Scientist: The target is a DUF6950 domain-containing protein from Hyphomicrobiales.

Target sequence: MQRLCDWPARLHAFIDQVKRSSHRYGTQDCLVGFAFGAVTALTGEDPAALYRGRYDTAKGALRVMREAGHANLADLVASHLPEIHVSRARLGDLAAIPDGSPFGFALGIVNGERLLVMREDGLGTTDFTAATRAFRVG

Starting minibinder: SSEEDEELEEIFKALLRAMNRIVDALAEARGGSESSEELEDIAIALYEALRDVYKEMKRRRRERERQ

The two are predicted to dock like this:
Amino acid sequence: MQRLCDWPARLHAFIDQVKRSSHRYGTQDCLVGFAFGAVTALTGEDPAALYRGRYDTAKGALRVMREAGHANLADLVASHLPEIHVSRARLGDLAAIPDGSPFGFALGIVNGERLLVMREDGLGTTDFTAATRAFRVG
Amino acid sequence: SSEEDEELEEIFKALLRAMNRIVDALAEARGGSESSEELEDIAIALYEALRDVYKEMKRRRRERERQ
Repeated sequence: MQRLCDWPARLHAFIDQVKRSSHRYGTQDCLVGFAFGAVTALTGEDPAALYRGRYDTAKGALRVMREAGHANLADLVASHLPEIHVSRARLGDLAAIPDGSPFGFALGIVNGERLLVMREDGLGTTDFTAATRAFRVG
Repeated sequence: SSEEDEELEEIFKALLRAMNRIVDALAEARGGSESSEELEDIAIALYEALRDVYKEMKRRRRERERQ
């Protein structure tokens, strides 16, 4: 997949939209609404389509991930996007942060020295050095 | 108190260790089996407990910072 020619503006608009959104499993969560939402904003491809609406609880999310054959959320992302070394991540790429959840990881969007991270209580930031895996978007 | 905060941190660590064991067991189990469903239920219960403990740890931190 390739980034659209106006991807910086699309990323900015997407982040503004997410700031105003509430967390919802299956539609506006760290995978479907955030990480893969960013992929759609940057490239026009919609990897979230395989998962959107298939769950509406954390238990449902865990089941869908495992039924898709993935032990954790980073492996799920790796099945859709090229995995890269964290030092090669750039603005708009994805990163995964170990988080102690049953999904193993939270997902973030690289924004300079910070990661934008969607949590159940909303959009936040954390230091990029928390990331252990990264994924190329376009 | 700092002693109560330390006890809460130890509870959080114990729950996290339990979660890690459940996640490992899930990785070995086949998806859709009845045993994996029980492990999933346990994982979600631990996740809810971790969130509750974490929220209380943050509340106590904010209380200390106000003093």

Colleague: All structures and binding effects here are computed predictions, not measurements.

Scientist: Is R30K+E40D predicted to weaken binding?

Colleague: Yes, severely, leaving no reliable pose. The binder's loop residue R30 only grazes target R66, but E40, on its second helix, rests against target L62 and forms salt bridges with R63 and R66. The shorter aspartate may fall short of those arginines, though either replacement could be responsible.

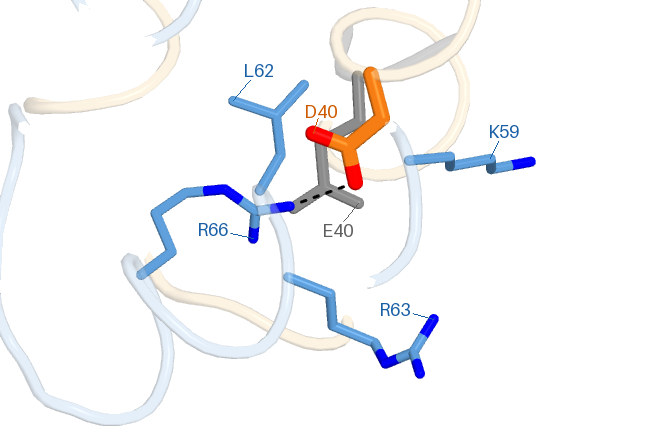
E40D near target K59, L62, R63 and R66, with the old side chain gray, the new one orange and target residues blue. Only one of the repeated predictions is pictured each time, with dashes for its possible hydrogen bonds; the text goes by what most predictions agree on, which may be fewer bonds.

Scientist: Would L26Y help or hurt the predicted interaction?

Colleague: Hurt, badly. On the binder's first helix, L26 lies against target R66 and hydrogen-bonds to it through its backbone. Tyrosine yields no dependable complex, perhaps because its ring fits poorly there.

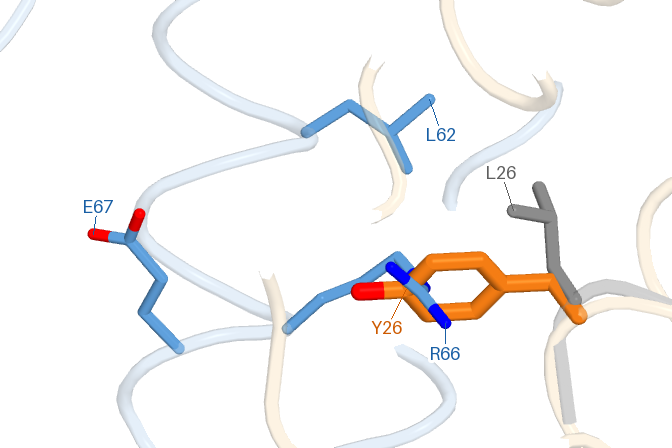
L26Y overlaid on the earlier pose, with target L62, R66 and E67.

Scientist: Is the interaction likely to be reinforced by E40Q+I44D?

Colleague: No, likely much undermined, with no trustworthy pose. Glutamine removes the charge behind E40's salt bridges, while aspartate puts a charge where binder I44 covers target A58 and K59. Either could be costly.

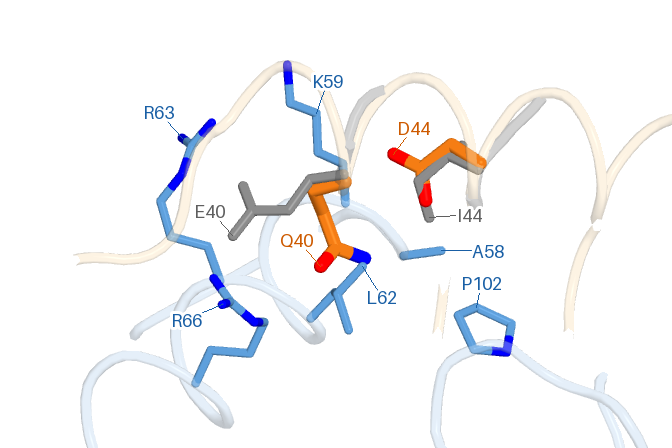
E40Q+I44D overlaid on the earlier pose, with target A58, K59, L62, R63, R66 and P102.

Scientist: Does R51K weaken binding in the model?

Colleague: No, it strengthens it, and this mutant becomes the incumbent. On the binder's second helix, lysine touches target E120 and forms a salt bridge with it, just as arginine does. The contacts don't explain the gain.

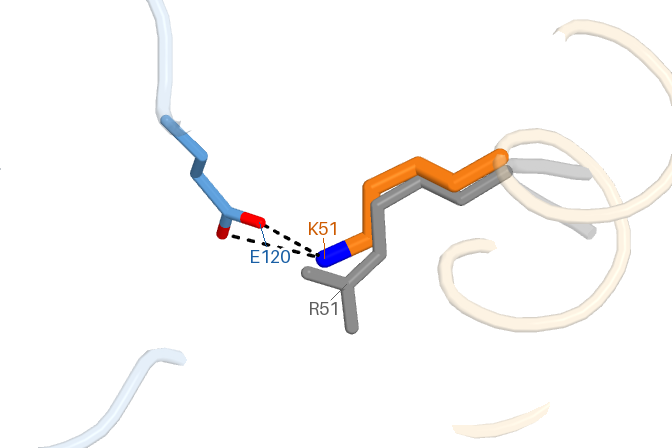
R51K beside target E120.

Scientist: Should we expect M19L to help or hurt?

Colleague: Hurt, considerably. Methionine and leucine both reach from the first helix to target loop residues S101 and P102, and binder I44 even gains contact with target L62. Methionine's flexible, unbranched chain may fit better, but the contacts show no clear cause.

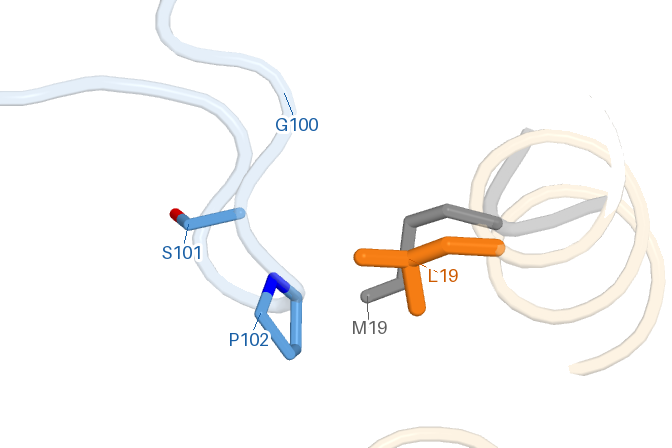
M19L beside target G100, S101 and P102.

Scientist: Is V23R+L50I likely to reinforce the interaction?

Colleague: Yes, likely reinforced, and both replacements join the incumbent. On the first helix, valine just touches target P102. Arginine keeps that contact, reaches G104 and hydrogen-bonds to P102's backbone. Binder position 50 skims target G100 either way. Binder L16 loses contact with G100, and binder S36 its hydrogen bond to target R66. Arginine is the plausible contributor, though this pair cannot prove it.

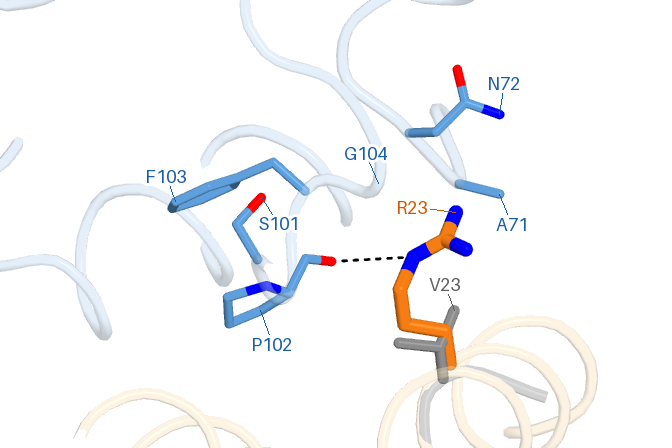
V23R with target A71, N72 and S101 through G104.

Scientist: Is A29I+A43Y expected to weaken binding?

Colleague: Yes, greatly, and the model cannot place the binder convincingly. Binder A29, in the loop, makes a backbone hydrogen bond to target R66, and A43, on the second helix, sits against target P102. Larger side chains may crowd either site.

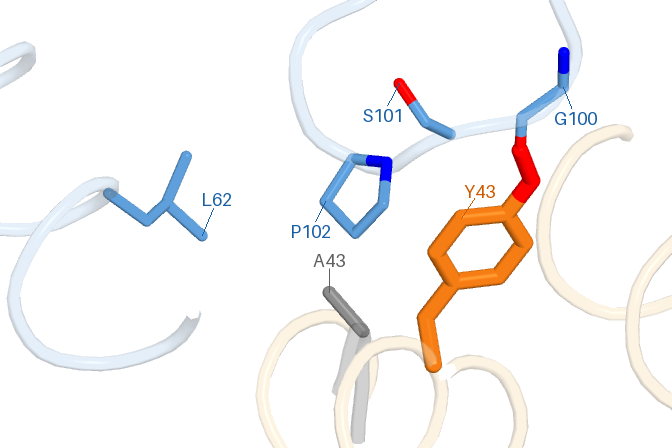
A43Y with target L62, G100, S101 and P102.

Scientist: Would E40K help or hurt, according to the predictions?

Colleague: Hurt, heavily, with no credible pose remaining. Lysine puts a positive charge where glutamate pairs with target R63 and R66, so repulsion is a reasonable inference. This time the loss belongs to position 40 alone.

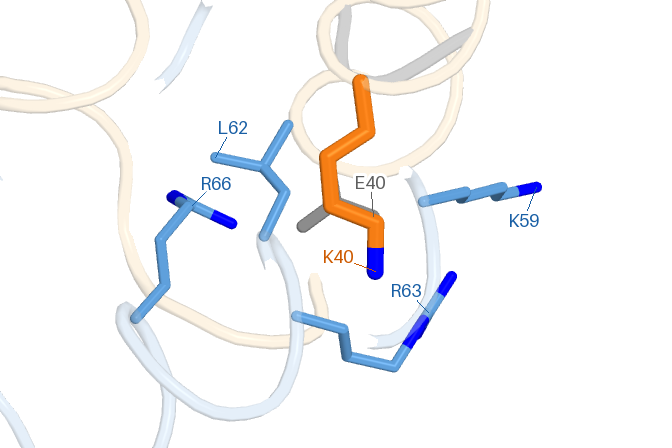
E40K overlaid on the earlier pose, with target K59, L62, R63 and R66.

Scientist: Is the interaction likely to be reinforced by Y47V?

Colleague: No, likely undermined by a wide margin. Y47, on the binder's second helix, lies across target S101 and P102, and aromatic rings often pair well with proline. Valine gives no reliable complex, presumably because it cannot cover that surface.

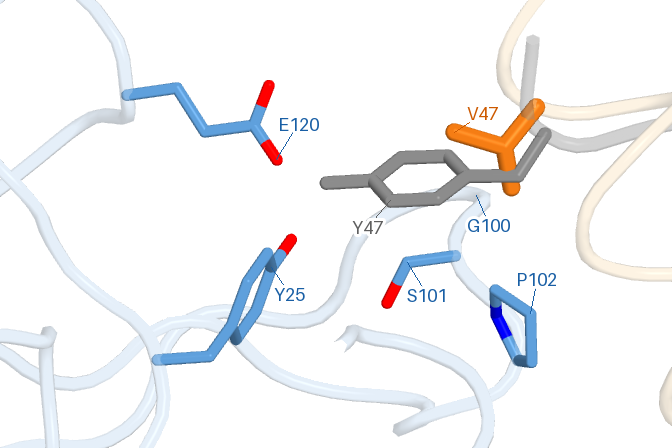
Y47V with target Y25, G100, S101, P102 and E120.

Scientist: Does R23Q weaken predicted binding?

Colleague: Yes, it does, though less drastically. Glutamine hydrogen-bonds to the backbone of target S101 instead of P102 and gives up arginine's packing against P102 and G104. That suggests reach matters here as well as hydrogen bonding.

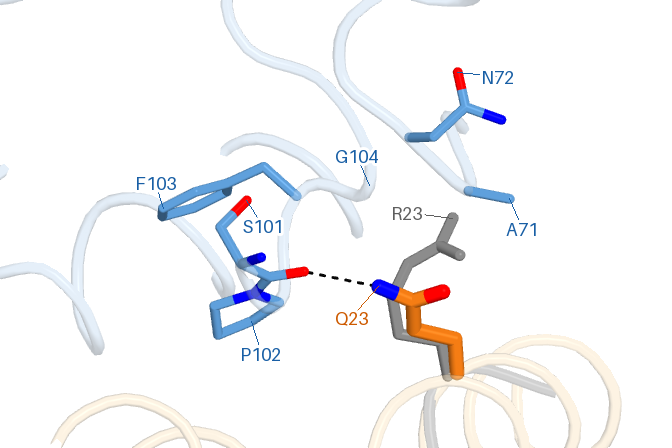
R23Q with target A71, N72 and S101 through G104.

Scientist: Would L26W be expected to help or hurt?

Colleague: Hurt, markedly. Tryptophan still touches target R66 and adds L62, while binder Y47 gains target G100. But the backbone hydrogen bonds from binder positions 26 and 29 to R66 disappear. The large ring may disturb how that arginine is held.

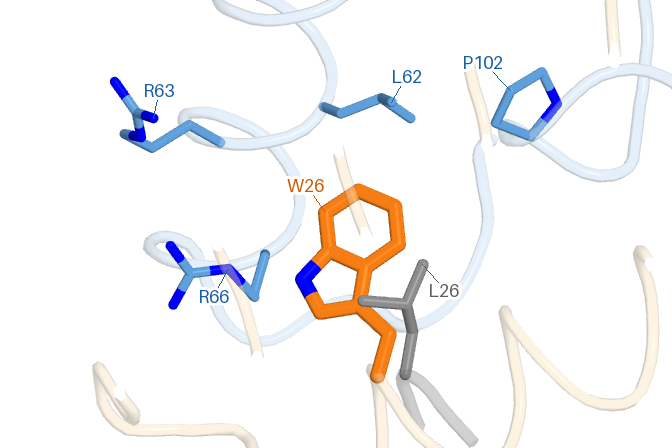
L26W with target L62, R63, R66 and P102.

Scientist: Is R23T+L26W likely to reinforce the interaction?

Colleague: No, likely greatly undermined. Tryptophan now touches target L62, M65, R66 and A71 and keeps its backbone bond to R66. Yet threonine retains only contact with target P102, without the hydrogen bond, and binder E40 loses its L62 contact and R66 salt bridge. Broader contact apparently cannot compensate.

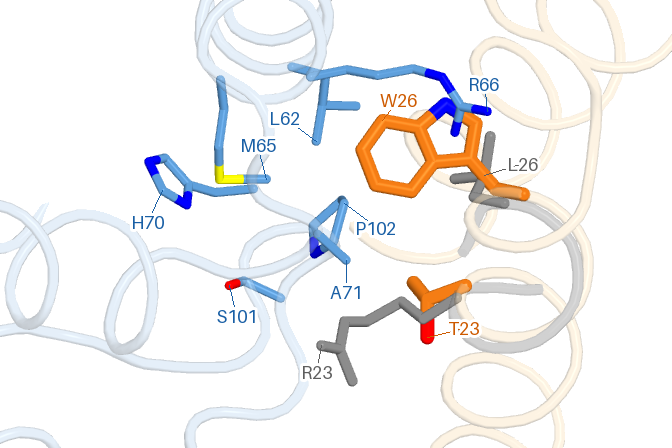
R23T+L26W with target L62, M65, R66, H70, A71, S101 and P102.

Scientist: Does the model have M19Q weakening binding?

Colleague: Yes, sharply, and the pose becomes uncertain. Glutamine is about methionine's length but presents a polar amide to target S101 and P102. Taken with leucine's result, this suggests the site wants both methionine's shape and its nonpolar character.

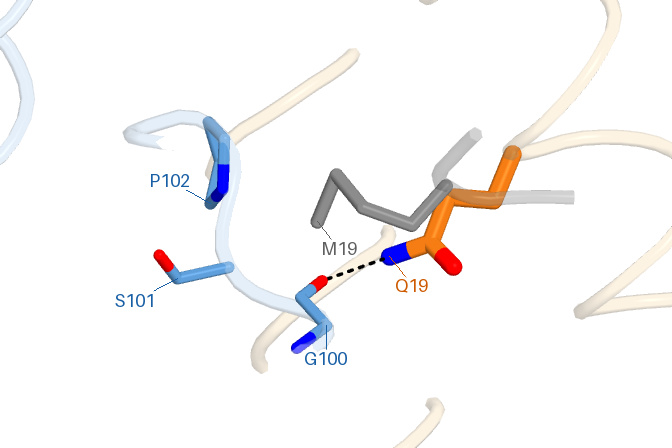
M19Q beside target G100, S101 and P102.

Scientist: Is L26V predicted to help or hurt?

Colleague: Hurt, substantially. Valine keeps leucine's contact and backbone bond with target R66, and binder S36 regains its bond to R66. Binder R23's hydrogen bond shifts from target P102 to S101. The cause isn't obvious, but with smaller and larger residues both faring poorly, leucine's particular fit seems important.

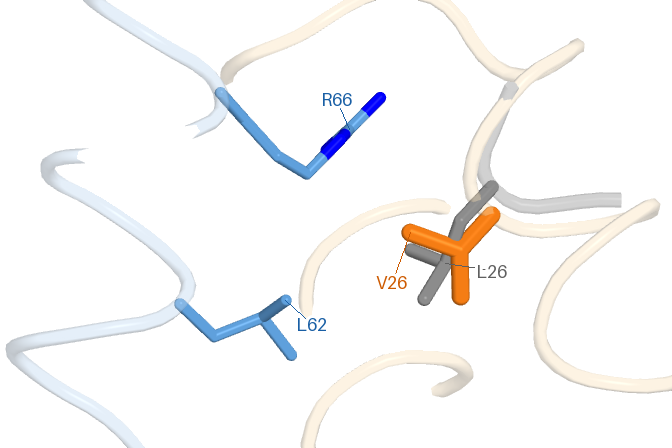
L26V with target L62 and R66.

Scientist: Is the interaction likely to be reinforced by A27S?

Colleague: No, likely left about as is, so the incumbent keeps alanine. Either small side chain on the first helix merely brushes target A71, and the hydroxyl gains no evident partner.

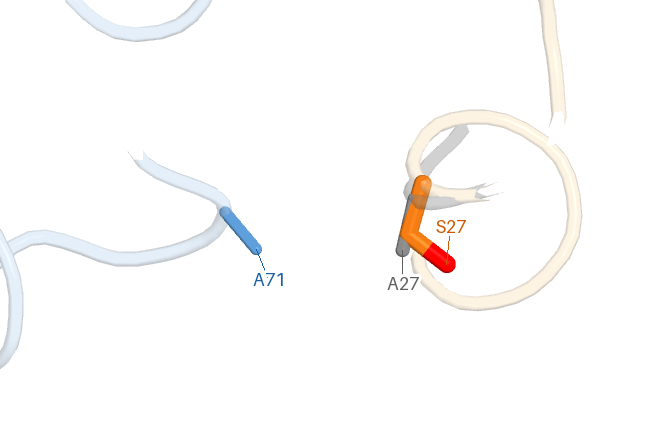
A27S beside target A71.

Scientist: Should G31V weaken binding?

Colleague: No, it is predicted to strengthen it, giving a new incumbent. Glycine in the binder's loop hardly reaches target R66, whereas valine rests against R66 and E67, probably using the nonpolar stretches of their side chains. Binder S36 also recovers its hydrogen bond to R66, and Y47 gains contact with target G100.

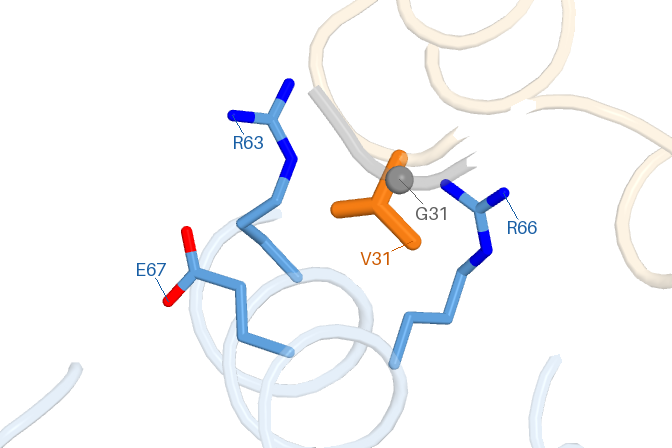
G31V with target R63, R66 and E67.

Scientist: Would I44V help or hurt the modelled interaction?

Colleague: Neither, really, so isoleucine stays. Valine covers the same target residues, A58 and K59, while binder E40 and D41 gain packing against K59. A slightly smaller hydrophobic side chain seems sufficient.

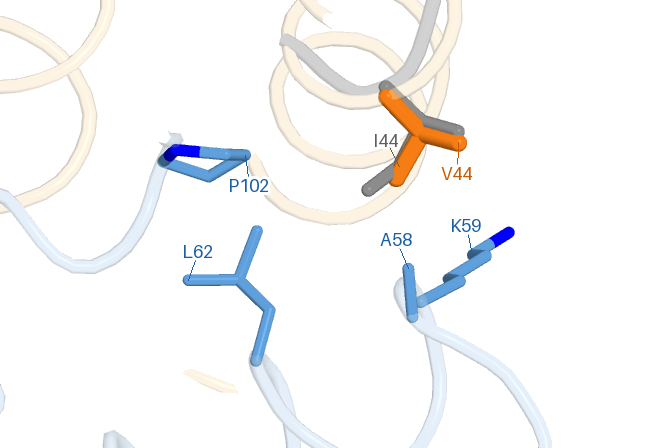
I44V with target A58, K59, L62 and P102.

Scientist: Which design is best overall?

Colleague: The one carrying V23R+G31V+L50I+R51K, predicted to bind far better than the starting design, with a confidently modelled interface.

Final sequence: SSEEDEELEEIFKALLRAMNRIRDALAEARVGSESSEELEDIAIALYEAIKDVYKEMKRRRRERERQ

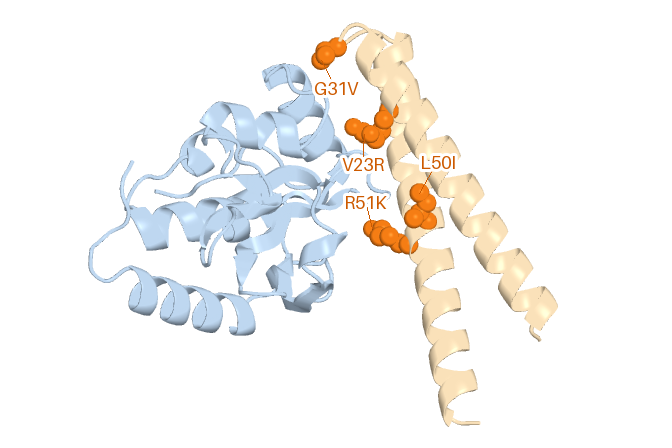
The final complex, with the target pale blue, the binder pale orange and side chains that differ from the start as orange spheres.

Scientist: What does this target want from a binder?

Colleague: Around the target's positively charged helix, the predictions favor acidic partners and close nonpolar packing. Binder E40 pairs with target R63 and R66, and D41 with K59. Binder L26, A29, V31 and S36 surround R66, and isoleucine or valine at 44 covers target A58 and K59.

At the target's G100 to G104 loop, they favor binder M19, small A43, aromatic Y47 and a long R23, which in the final design hydrogen-bonds to the backbones of target A71 and P102. Opposite target E120, they prefer lysine to arginine at 51.

They argue against a positive charge at binder position 40, aromatic residues or valine at 26, leucine or glutamine at 19, and shortening R23 or Y47. Aspartate or glutamine at 40, aspartate at 44 and bulk at 29 or 43 are also suspect, though those appear only in paired replacements.